Side-chain recognition between a nanobody and an AraC-type domain

The target, an AraC-type arabinose-binding/dimerisation domain-containing protein from Paenibacillaceae, has the sequence: MKLFNLESHLHEKDKYMAPLTAFEKTKVVQIQLTAGNGIPDHMANADLLIVVQKGIVVFEVAGERVELTPSQMLYMEPKEQHSLQAVDDVELLLIRVER

The binder, a 126-residue nanobody, starts as: EVQLLESGGGLVQAGDSLRLSCAASGRTSRIATMGWFRQAPGKEREFVAAINLLIDITYYADSVKGRFTISRDNAKNTVYLQMNSLKPEDTAIYYCAAERDFYYGDYYRPSDFDYWGQGTQVTVSS

Folding the sequences together gives this model.
């Protein structure tokens, strides 16, 4: 059993991204952005799940905009183009599963 | 704690292609970004390309966009730089670099990278 404490780094960084854990074909990544910051358009060759811990982030996926809150989870298929921009300070987890 | 080993450099003619490799060893699980810098004689080390290993986003200097491609092989902890349509201006020592634990918004500064290889020479004759 492993317990992960999810701490904010936004008091010292505008953007934070680090691996939290990995097993088999799965990698869990912490991503944190101060309001107005984002990650430009890109794609991954993996299934992606996004869970928001705190804040609101807007994703643009294949030209479609989605506002993601802590009460929602986003799934993206491999090679779907996407970008994201924080509306307020956001803390999220990215779970990527390689096929 | 992380070691980077470049290979694939050499002497080629303008218009040729080369593929550089950078193998990472040691405590690589914390590496977030790997990339390439180059240094021509009498010039400062300049950014060429980088890939974020956590989300697969890539960055390129304007001077190499459309000609160079950075990619990776997770099974081998290896990053590649495919260099097409080489020009004499691409002549330089190419350095592999790695950054741990952070996503920086500015991938264009050597000071943002923690680990460096010894470099591999690329020479492009006219």
């Amino acid at each position: 059993m492993k317990l992960f404490n999810l701490e904010s780094h936004l008091h010292e960084k505008d953007k934070y991204m680090a691996p939290l854990t990995a097993f088999e074909k799965t990698k869990v990544v912490q991503i944190q952005l101060t309001a107005g910051n984002g990650i430009p358009d890109h794609m991954a060759n993996a299934d992606l799940l996004i869970v928001v811990q705190k804040g609101i982030v807007v994703f643009e996926v294949a030209g479609e905009r989605v506002e993601l809150t802590p009460s929602q989870m986003l799934y993206m298929e491999p090679k779907e183009q996407h970008s994201l921009q924080a509306v307020d300070d956001v803390e999220l987890l990215l779970i990527r599963v390689e096929r | 704690e992380v070691q980077l080993l470049e290979s694939g450099g050499g002497l080629v003619q303008a218009g040729d292609s080369l593929r550089l490799s950078c193998a990472a060893s040691g405590r690589t699980s914390r590496i977030a970004t790997m990339g390439w810098f180059r240094q021509a004689p009498g010039k400062e080390r300049e950014f060429v390309a980088a890939i974020n290993l956590l989300i697969d986003i890539t960055y390129y200097a304007d001077s190499v966009k459309g000609r160079f491609t950075i990619s990776r092989d997770n099974a081998k902890n290896t990053v590649y730089l495919q260099m097409n349509s080489l020009k004499p201006e691409d002549t330089a020592i190419y350095y592999c670099a790695a950054e741990r634990d952070f996503y920086y918004g500015d991938y264009y500064r050597p000071s943002d990278f923690d680990y460096w290889g010894q470099g591999t020479q690329v020479t492009v004759s006219s």

The site spans target strands and neighbouring loops. The binder's CDR2 covers a largely nonpolar patch including target Met17, Pro19, Val29 and Ile39, beside Arg96. CDR3 lies along the target's Lys13 to Met17, and CDR1 reaches Pro19. Numbering is sequential along each chain, with no antibody scheme applied. All structures and binding effects here are calculated, and only experiment could confirm them. Each step modifies the incumbent, the best design so far.

Step 1 combines R30E in CDR1 with F102I in CDR3, and computed binding is about unchanged. Binder Arg30 hydrogen-bonds to the backbone of target Pro19, which glutamate merely brushes. Phe102 rests against target Lys13 and Tyr16, while the smaller isoleucine only grazes Tyr16 and Met17. These original contacts seem dispensable, but the starting design remains the incumbent.

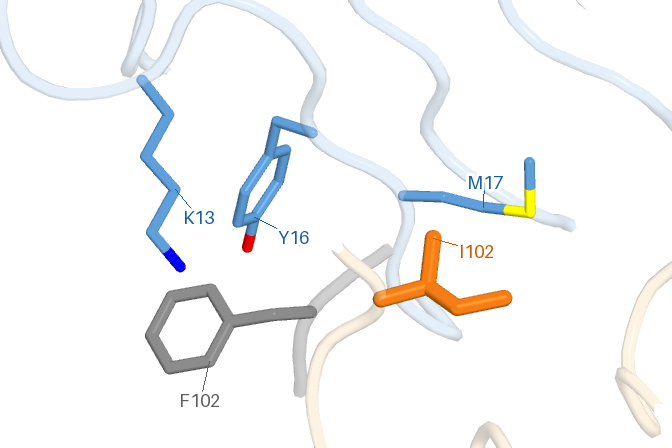
F102I beside target Lys13, Tyr16 and Met17, with the old side chain gray, the new one orange and target residues blue. Here and below, any dashes link polar atoms that lie close in one sampled model; the discussion ignores those that don't recur across predictions.

Step 2, S29A in CDR1 with L53Y in CDR2, comes out behind in the prediction. Binder Ser29 and Leu53 make only glancing contact with target Pro19 and Lys27, respectively. The variant cannot be placed reliably on the target, and such faint original contacts do not explain why.

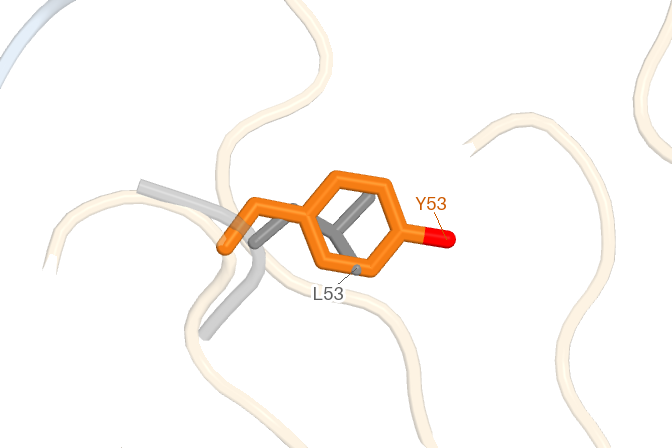
L53Y overlaid on the incumbent's pose, with no target residue near enough to draw.

Step 3 makes I55L alone in CDR2 and brings a predicted loss. Binder Ile55 sits against target Met17, Ile39 and His42, whereas the leucine variant finds no dependable binding position. Leucine is as large and nonpolar as isoleucine but branches one carbon farther out, so this patch probably discriminates by shape.

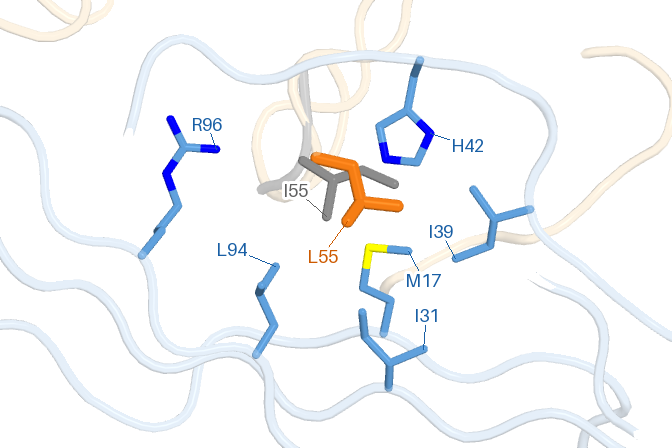
I55L overlaid on the incumbent's pose, among target Met17, Ile39, His42 and Leu94.

In step 4, L54I with F102D underperforms in silico. Binder Leu54 nestles among target Met17, Ala18, Pro19 and Val29, and its backbone hydrogen-bonds to Arg96. The variant's placement is uncertain. Altered branching at 54 could spoil that fit, or aspartate could be a poor replacement for the ring at 102; the pair cannot separate these possibilities.

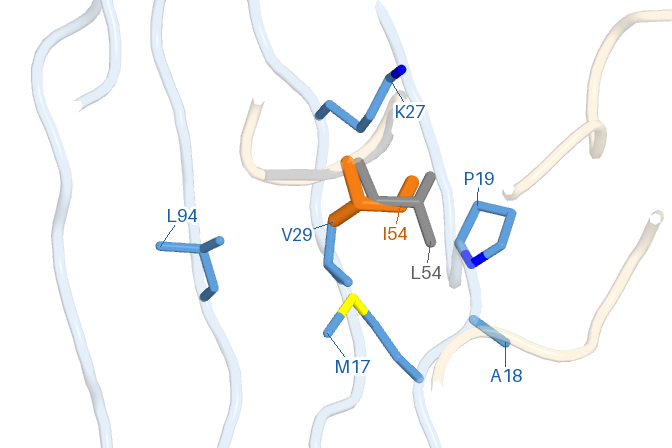
L54I overlaid on the incumbent's pose, near target Met17, Ala18, Pro19 and Val29.

Step 5, D101A in CDR3, leaves the prediction roughly level. Both aspartate and alanine lightly touch target Tyr16, Met17 and Ala18. The carboxylate apparently contributes little here, and the incumbent stands.

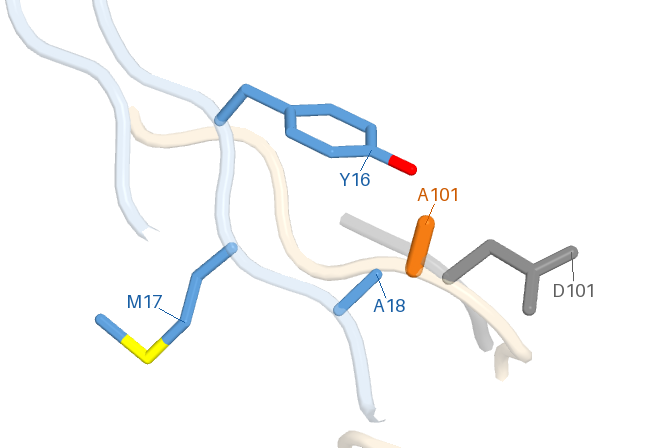
D101A beside target Tyr16, Met17 and Ala18.

Step 6 pairs F102I with G105D in CDR3, and computed binding goes up. Binder Gly105 scarcely reaches target Lys15, whereas aspartate lies against it and forms a salt bridge. Ile102 again makes lighter contact than phenylalanine. The new charge pair is a plausible cause, though G105D is not tested alone. Both substitutions enter the incumbent.

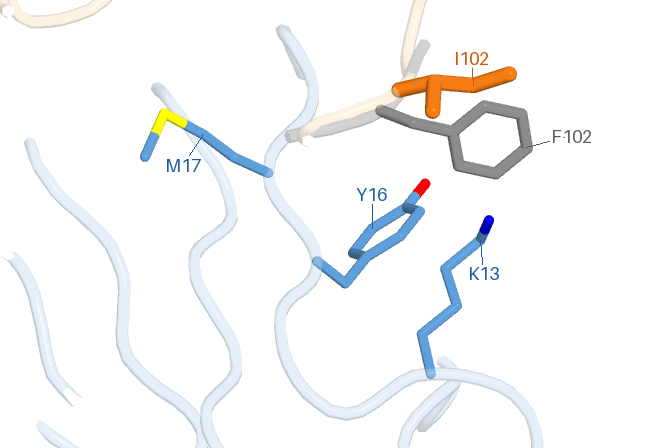
F102I near target Lys13, Tyr16 and Met17.

Step 7, Y103R in CDR3, produces a large predicted loss. Binder Tyr103 lies against target Lys15 and Met17, and with arginine no convincing complex emerges. In this arrangement of the loop, the substitution may give up useful ring packing while putting a positive charge beside a lysine.

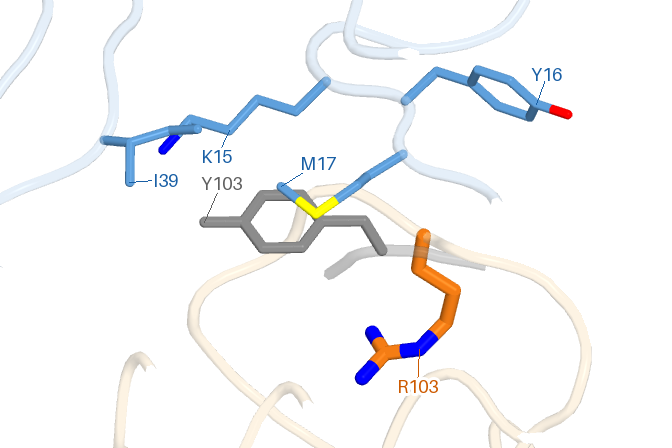
Y103R overlaid on the incumbent's pose, near target Lys15, Tyr16, Met17 and Ile39.

Step 8 returns to D101A, which now comes out ahead in the prediction. Alanine itself still only skims the target's Tyr16 to Ala18. Nearby, however, binder Ile102 gains a backbone-to-backbone hydrogen bond with target Met17, and Tyr103 settles against Tyr16. Framework Asn74 also hydrogen-bonds to target Glu98. Removing the carboxylate seems to let CDR3 reseat, now that Ile102 and Asp105 are present. Ala101 is kept.

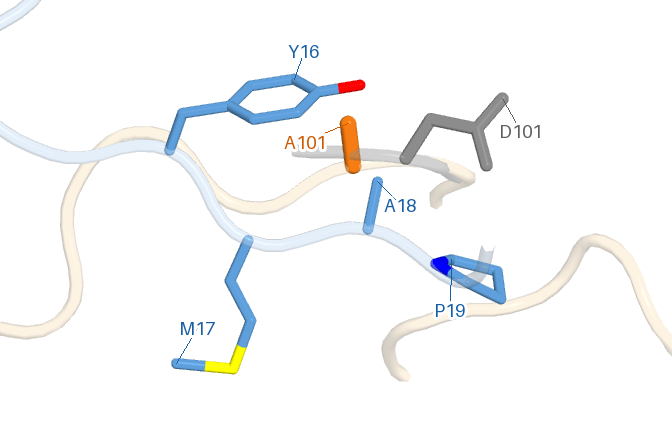
D101A beside target Tyr16, Met17, Ala18 and Pro19.

Step 9, I102Y with Y103F, is disfavored by the calculation. Binder residue 102 keeps its backbone bond and packing with target Met17, and residue 103 still lies against Lys13 and Tyr16. The contacts therefore reveal neither why the pair loses nor whether added bulk or the missing hydroxyl matters more.

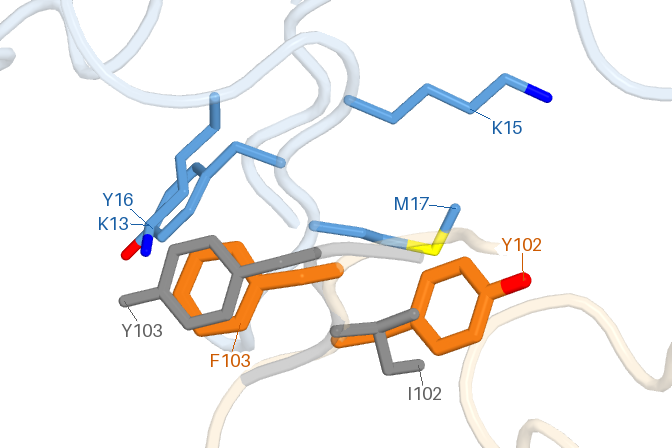
I102Y and Y103F with target Lys13, Lys15, Tyr16 and Met17.

With D56E in CDR2 and Y103I, step 10 falls far behind in the prediction. Binder Asp56 forms a salt bridge with target Arg96, but the longer glutamate holds no stable contact. Ile103 keeps target Lys13 and loses Tyr16, although Ala101 now meets that ring. The bond from binder Asn74 to target Glu98 also disappears. Either substitution could account for the loss.

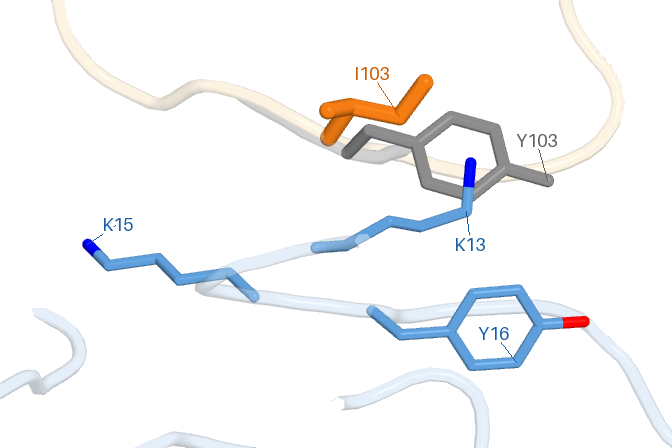
Y103I near target Lys13, Lys15 and Tyr16.

Step 11 joins R30E to Y104G in CDR3 for a predicted gain. Binder Tyr104 has no lasting target contact, whereas glycine makes a backbone-to-backbone hydrogen bond with target Lys15. Glycine's small size and flexibility may let the main chain approach the target strand. Residue 30 only brushes target Pro19 before and after, making 104 the likelier contributor, though this is unproven. Both substitutions are carried forward.

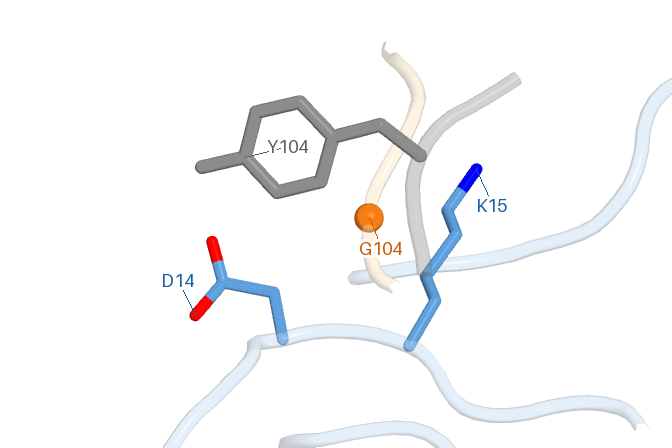
Y104G beside target Asp14 and Lys15.

In step 12, I31L in CDR1 with Y103R outperforms the incumbent in silico. Binder Arg103 preserves tyrosine's packing against target Lys13 and Tyr16 and adds a salt bridge to Glu12, while Ala101 closes onto Tyr16. Leu31 grazes target Lys27 as well as Pro19, and its share is unknown. The contrast with step 7 suggests that arginine suits this position once the loop has shifted it toward an acidic partner. Both substitutions are retained.

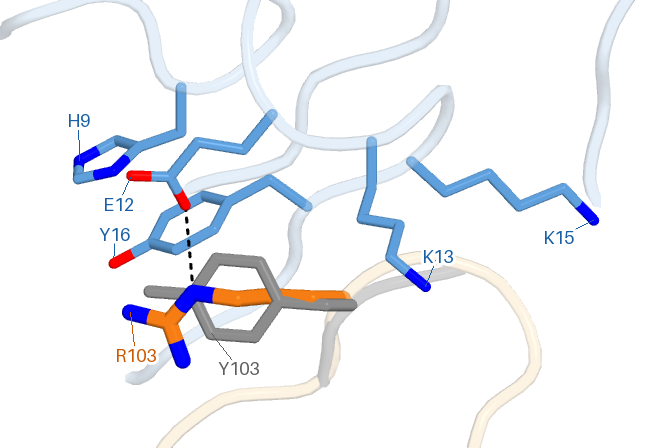
Y103R among target His9, Glu12, Lys13, Lys15 and Tyr16.

Step 13 introduces N52F in CDR2 with G104W, and computed binding goes down sharply. Both rings add packing: Phe52 against target Met17, which asparagine hardly reaches, and Trp104 against Lys15, Met17 and Ile39. Yet the backbone bond at 104 vanishes, along with the salt bridges from binder Arg103 to target Glu12 and from Asp105 to Lys15. Arg103 also leaves target Tyr16 and approaches the like charge of Lys13. The added bulk appears to displace CDR3 from its polar partners.

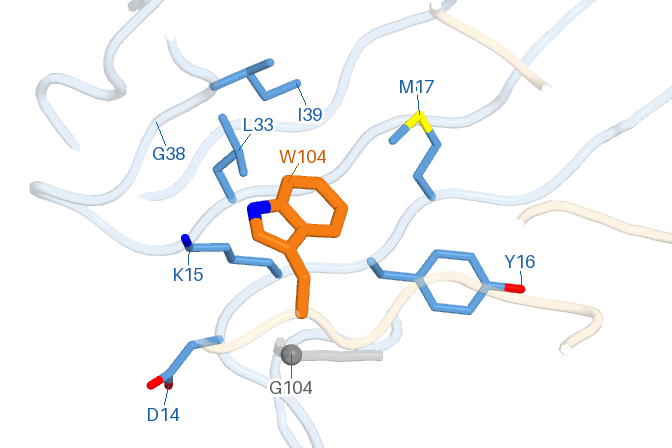
G104W near target Lys15, Tyr16, Met17 and Ile39.

Step 14, F113Y late in CDR3, makes no appreciable difference to the prediction. Neither ring engages the target consistently, so the new hydroxyl has no evident partner there. The incumbent stays.

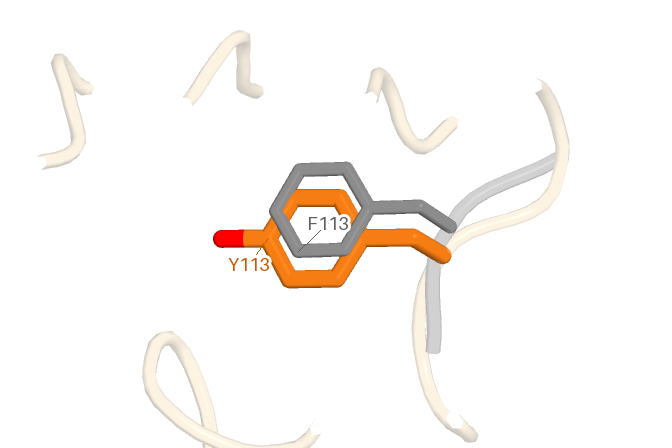
F113Y, with no target residue within drawing range.

Step 15 combines I55L with Y108D in CDR3 and comes out behind in the prediction. Binder Leu55 keeps isoleucine's contacts with target Met17 and Ile39 and adds His42, but nearby Ile57 loses its packing on target Pro40. Residue 108 stays clear of the target in both forms. Leucine may gain its contact at a neighbour's expense.

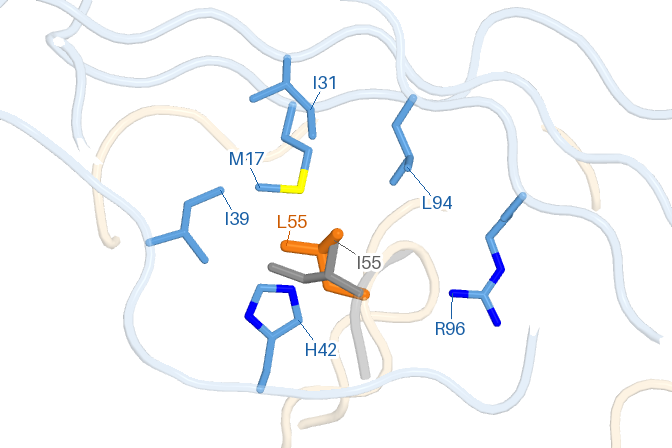
I55L among target Met17, Ile39, His42 and Leu94.

Step 16 takes Y108D alone, and computed binding holds about steady. Again neither side chain has a stable target contact, and the substitution is not adopted. This points to I55L as the liability in step 15, in agreement with step 3.

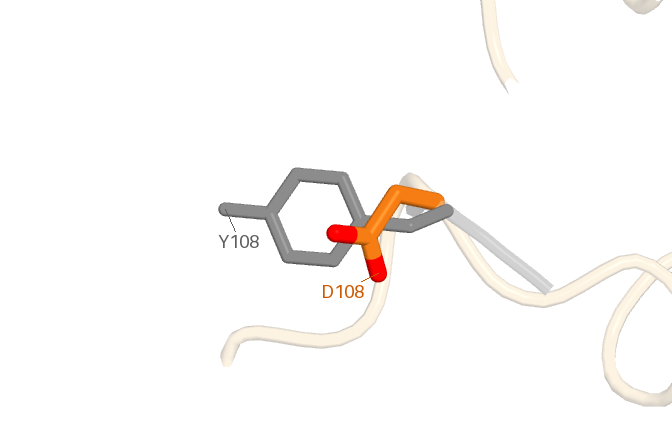
Y108D, with no target residue close enough to show.

Step 17, D56E with R103W, gives a predicted loss. This time binder Glu56 keeps the salt bridge to target Arg96 and also meets Ala44. Trp103 spreads over target His9, Glu12, Lys13 and Tyr16 but cannot reproduce arginine's salt bridge to Glu12. Broader packing may be a poor exchange for that charge pair, although D56E could also be responsible.

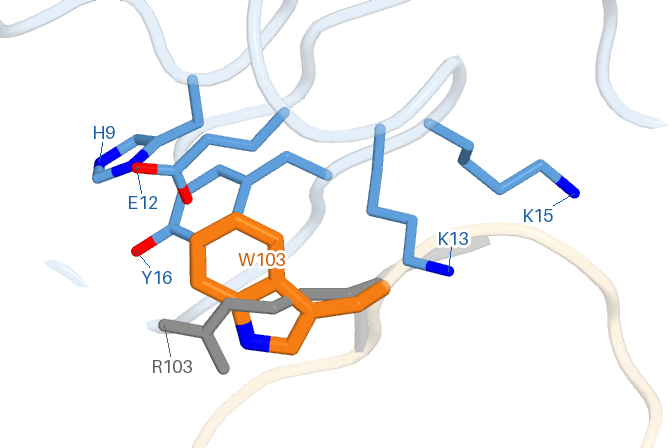
R103W against target His9, Glu12, Lys13 and Tyr16.

In step 18, I102D alone is disfavored by the calculation. Aspartate retains the backbone bond to target Met17 but loses isoleucine's packing against it. The bond from binder Gly104 to target Lys15 also goes, as does a salt bridge from binder Asp106 to target Lys13. Nonpolar contact at 102 probably steadies the stretch of loop that follows.

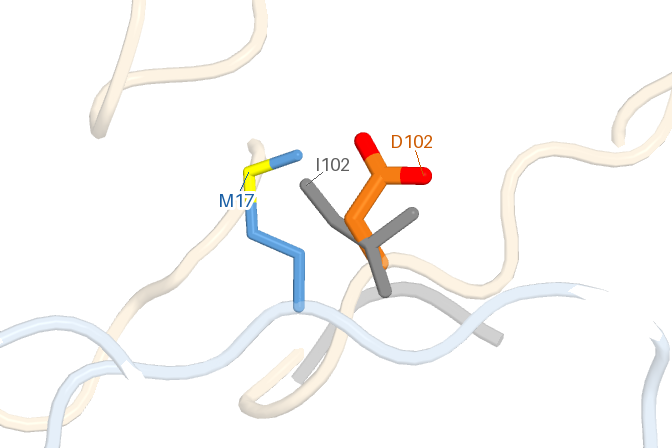
I102D beside target Met17.

Step 19, L31F with I57L in CDR2, is about even with the incumbent in silico. Binder Phe31 still grazes target Pro19, though no longer Lys27, and Leu57 rests on target Pro40 and His42 just as isoleucine does. Position 57 seems less sensitive to branching than 55. Neither substitution is kept.

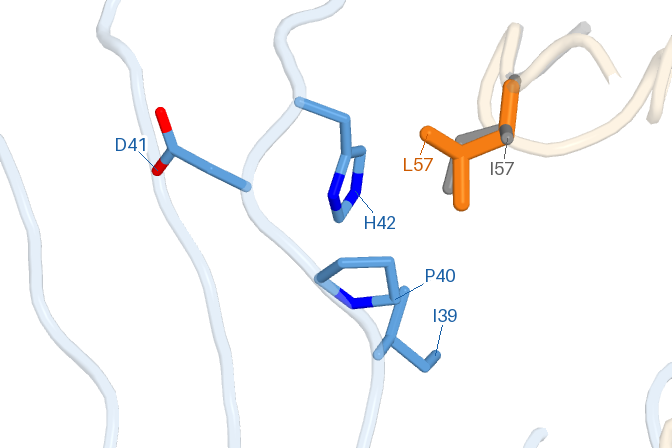
I57L near target Ile39, Pro40, Asp41 and His42.

The best design overall is the one from step 12, carrying R30E, I31L, D101A, F102I, Y103R, Y104G and G105D. It comes out far ahead of the start in the prediction, with a confidently modelled interface. Its sequence is: EVQLLESGGGLVQAGDSLRLSCAASGRTSELATMGWFRQAPGKEREFVAAINLLIDITYYADSVKGRFTISRDNAKNTVYLQMNSLKPEDTAIYYCAAERAIRGDDYYRPSDFDYWGQGTQVTVSS

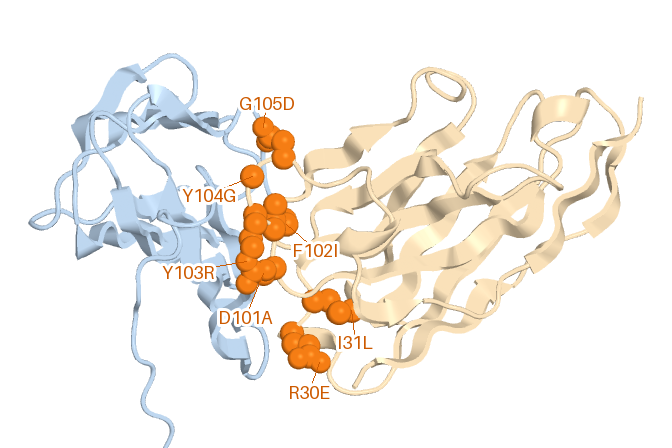
The final complex, with the target pale blue, the binder pale orange and side chains that differ from the start as orange spheres.

Against this target, the predictions favor an aliphatic CDR2 left as it began. Binder Leu54 covers the patch around target Pro19 and Val29, Ile55 fits against Met17 and Ile39, and isoleucine or leucine at 57 rests on Pro40 and His42. Asp56 supplies the counter-charge to target Arg96. Leucine at 55 is disfavored, and isoleucine at 54 and glutamate at 56 appear only in losing pairs.

In CDR3, the predictions favor a backbone that lies close along the target's Lys15 to Met17, with small Ala101, nonpolar Ile102 and Gly104 free of a side chain. Around it, complementary charges pair binder Arg103 with target Glu12, Asp105 with Lys15 and Asp106 with Lys13. They argue against an acid at 102 and against added bulk at 52 and 104 together, while the changes tried at 108 and 113 matter little. Extra packing is not favored when it costs these polar contacts, and both Ala101 and Arg103 appear in predicted gains only after their neighbours in the loop have changed.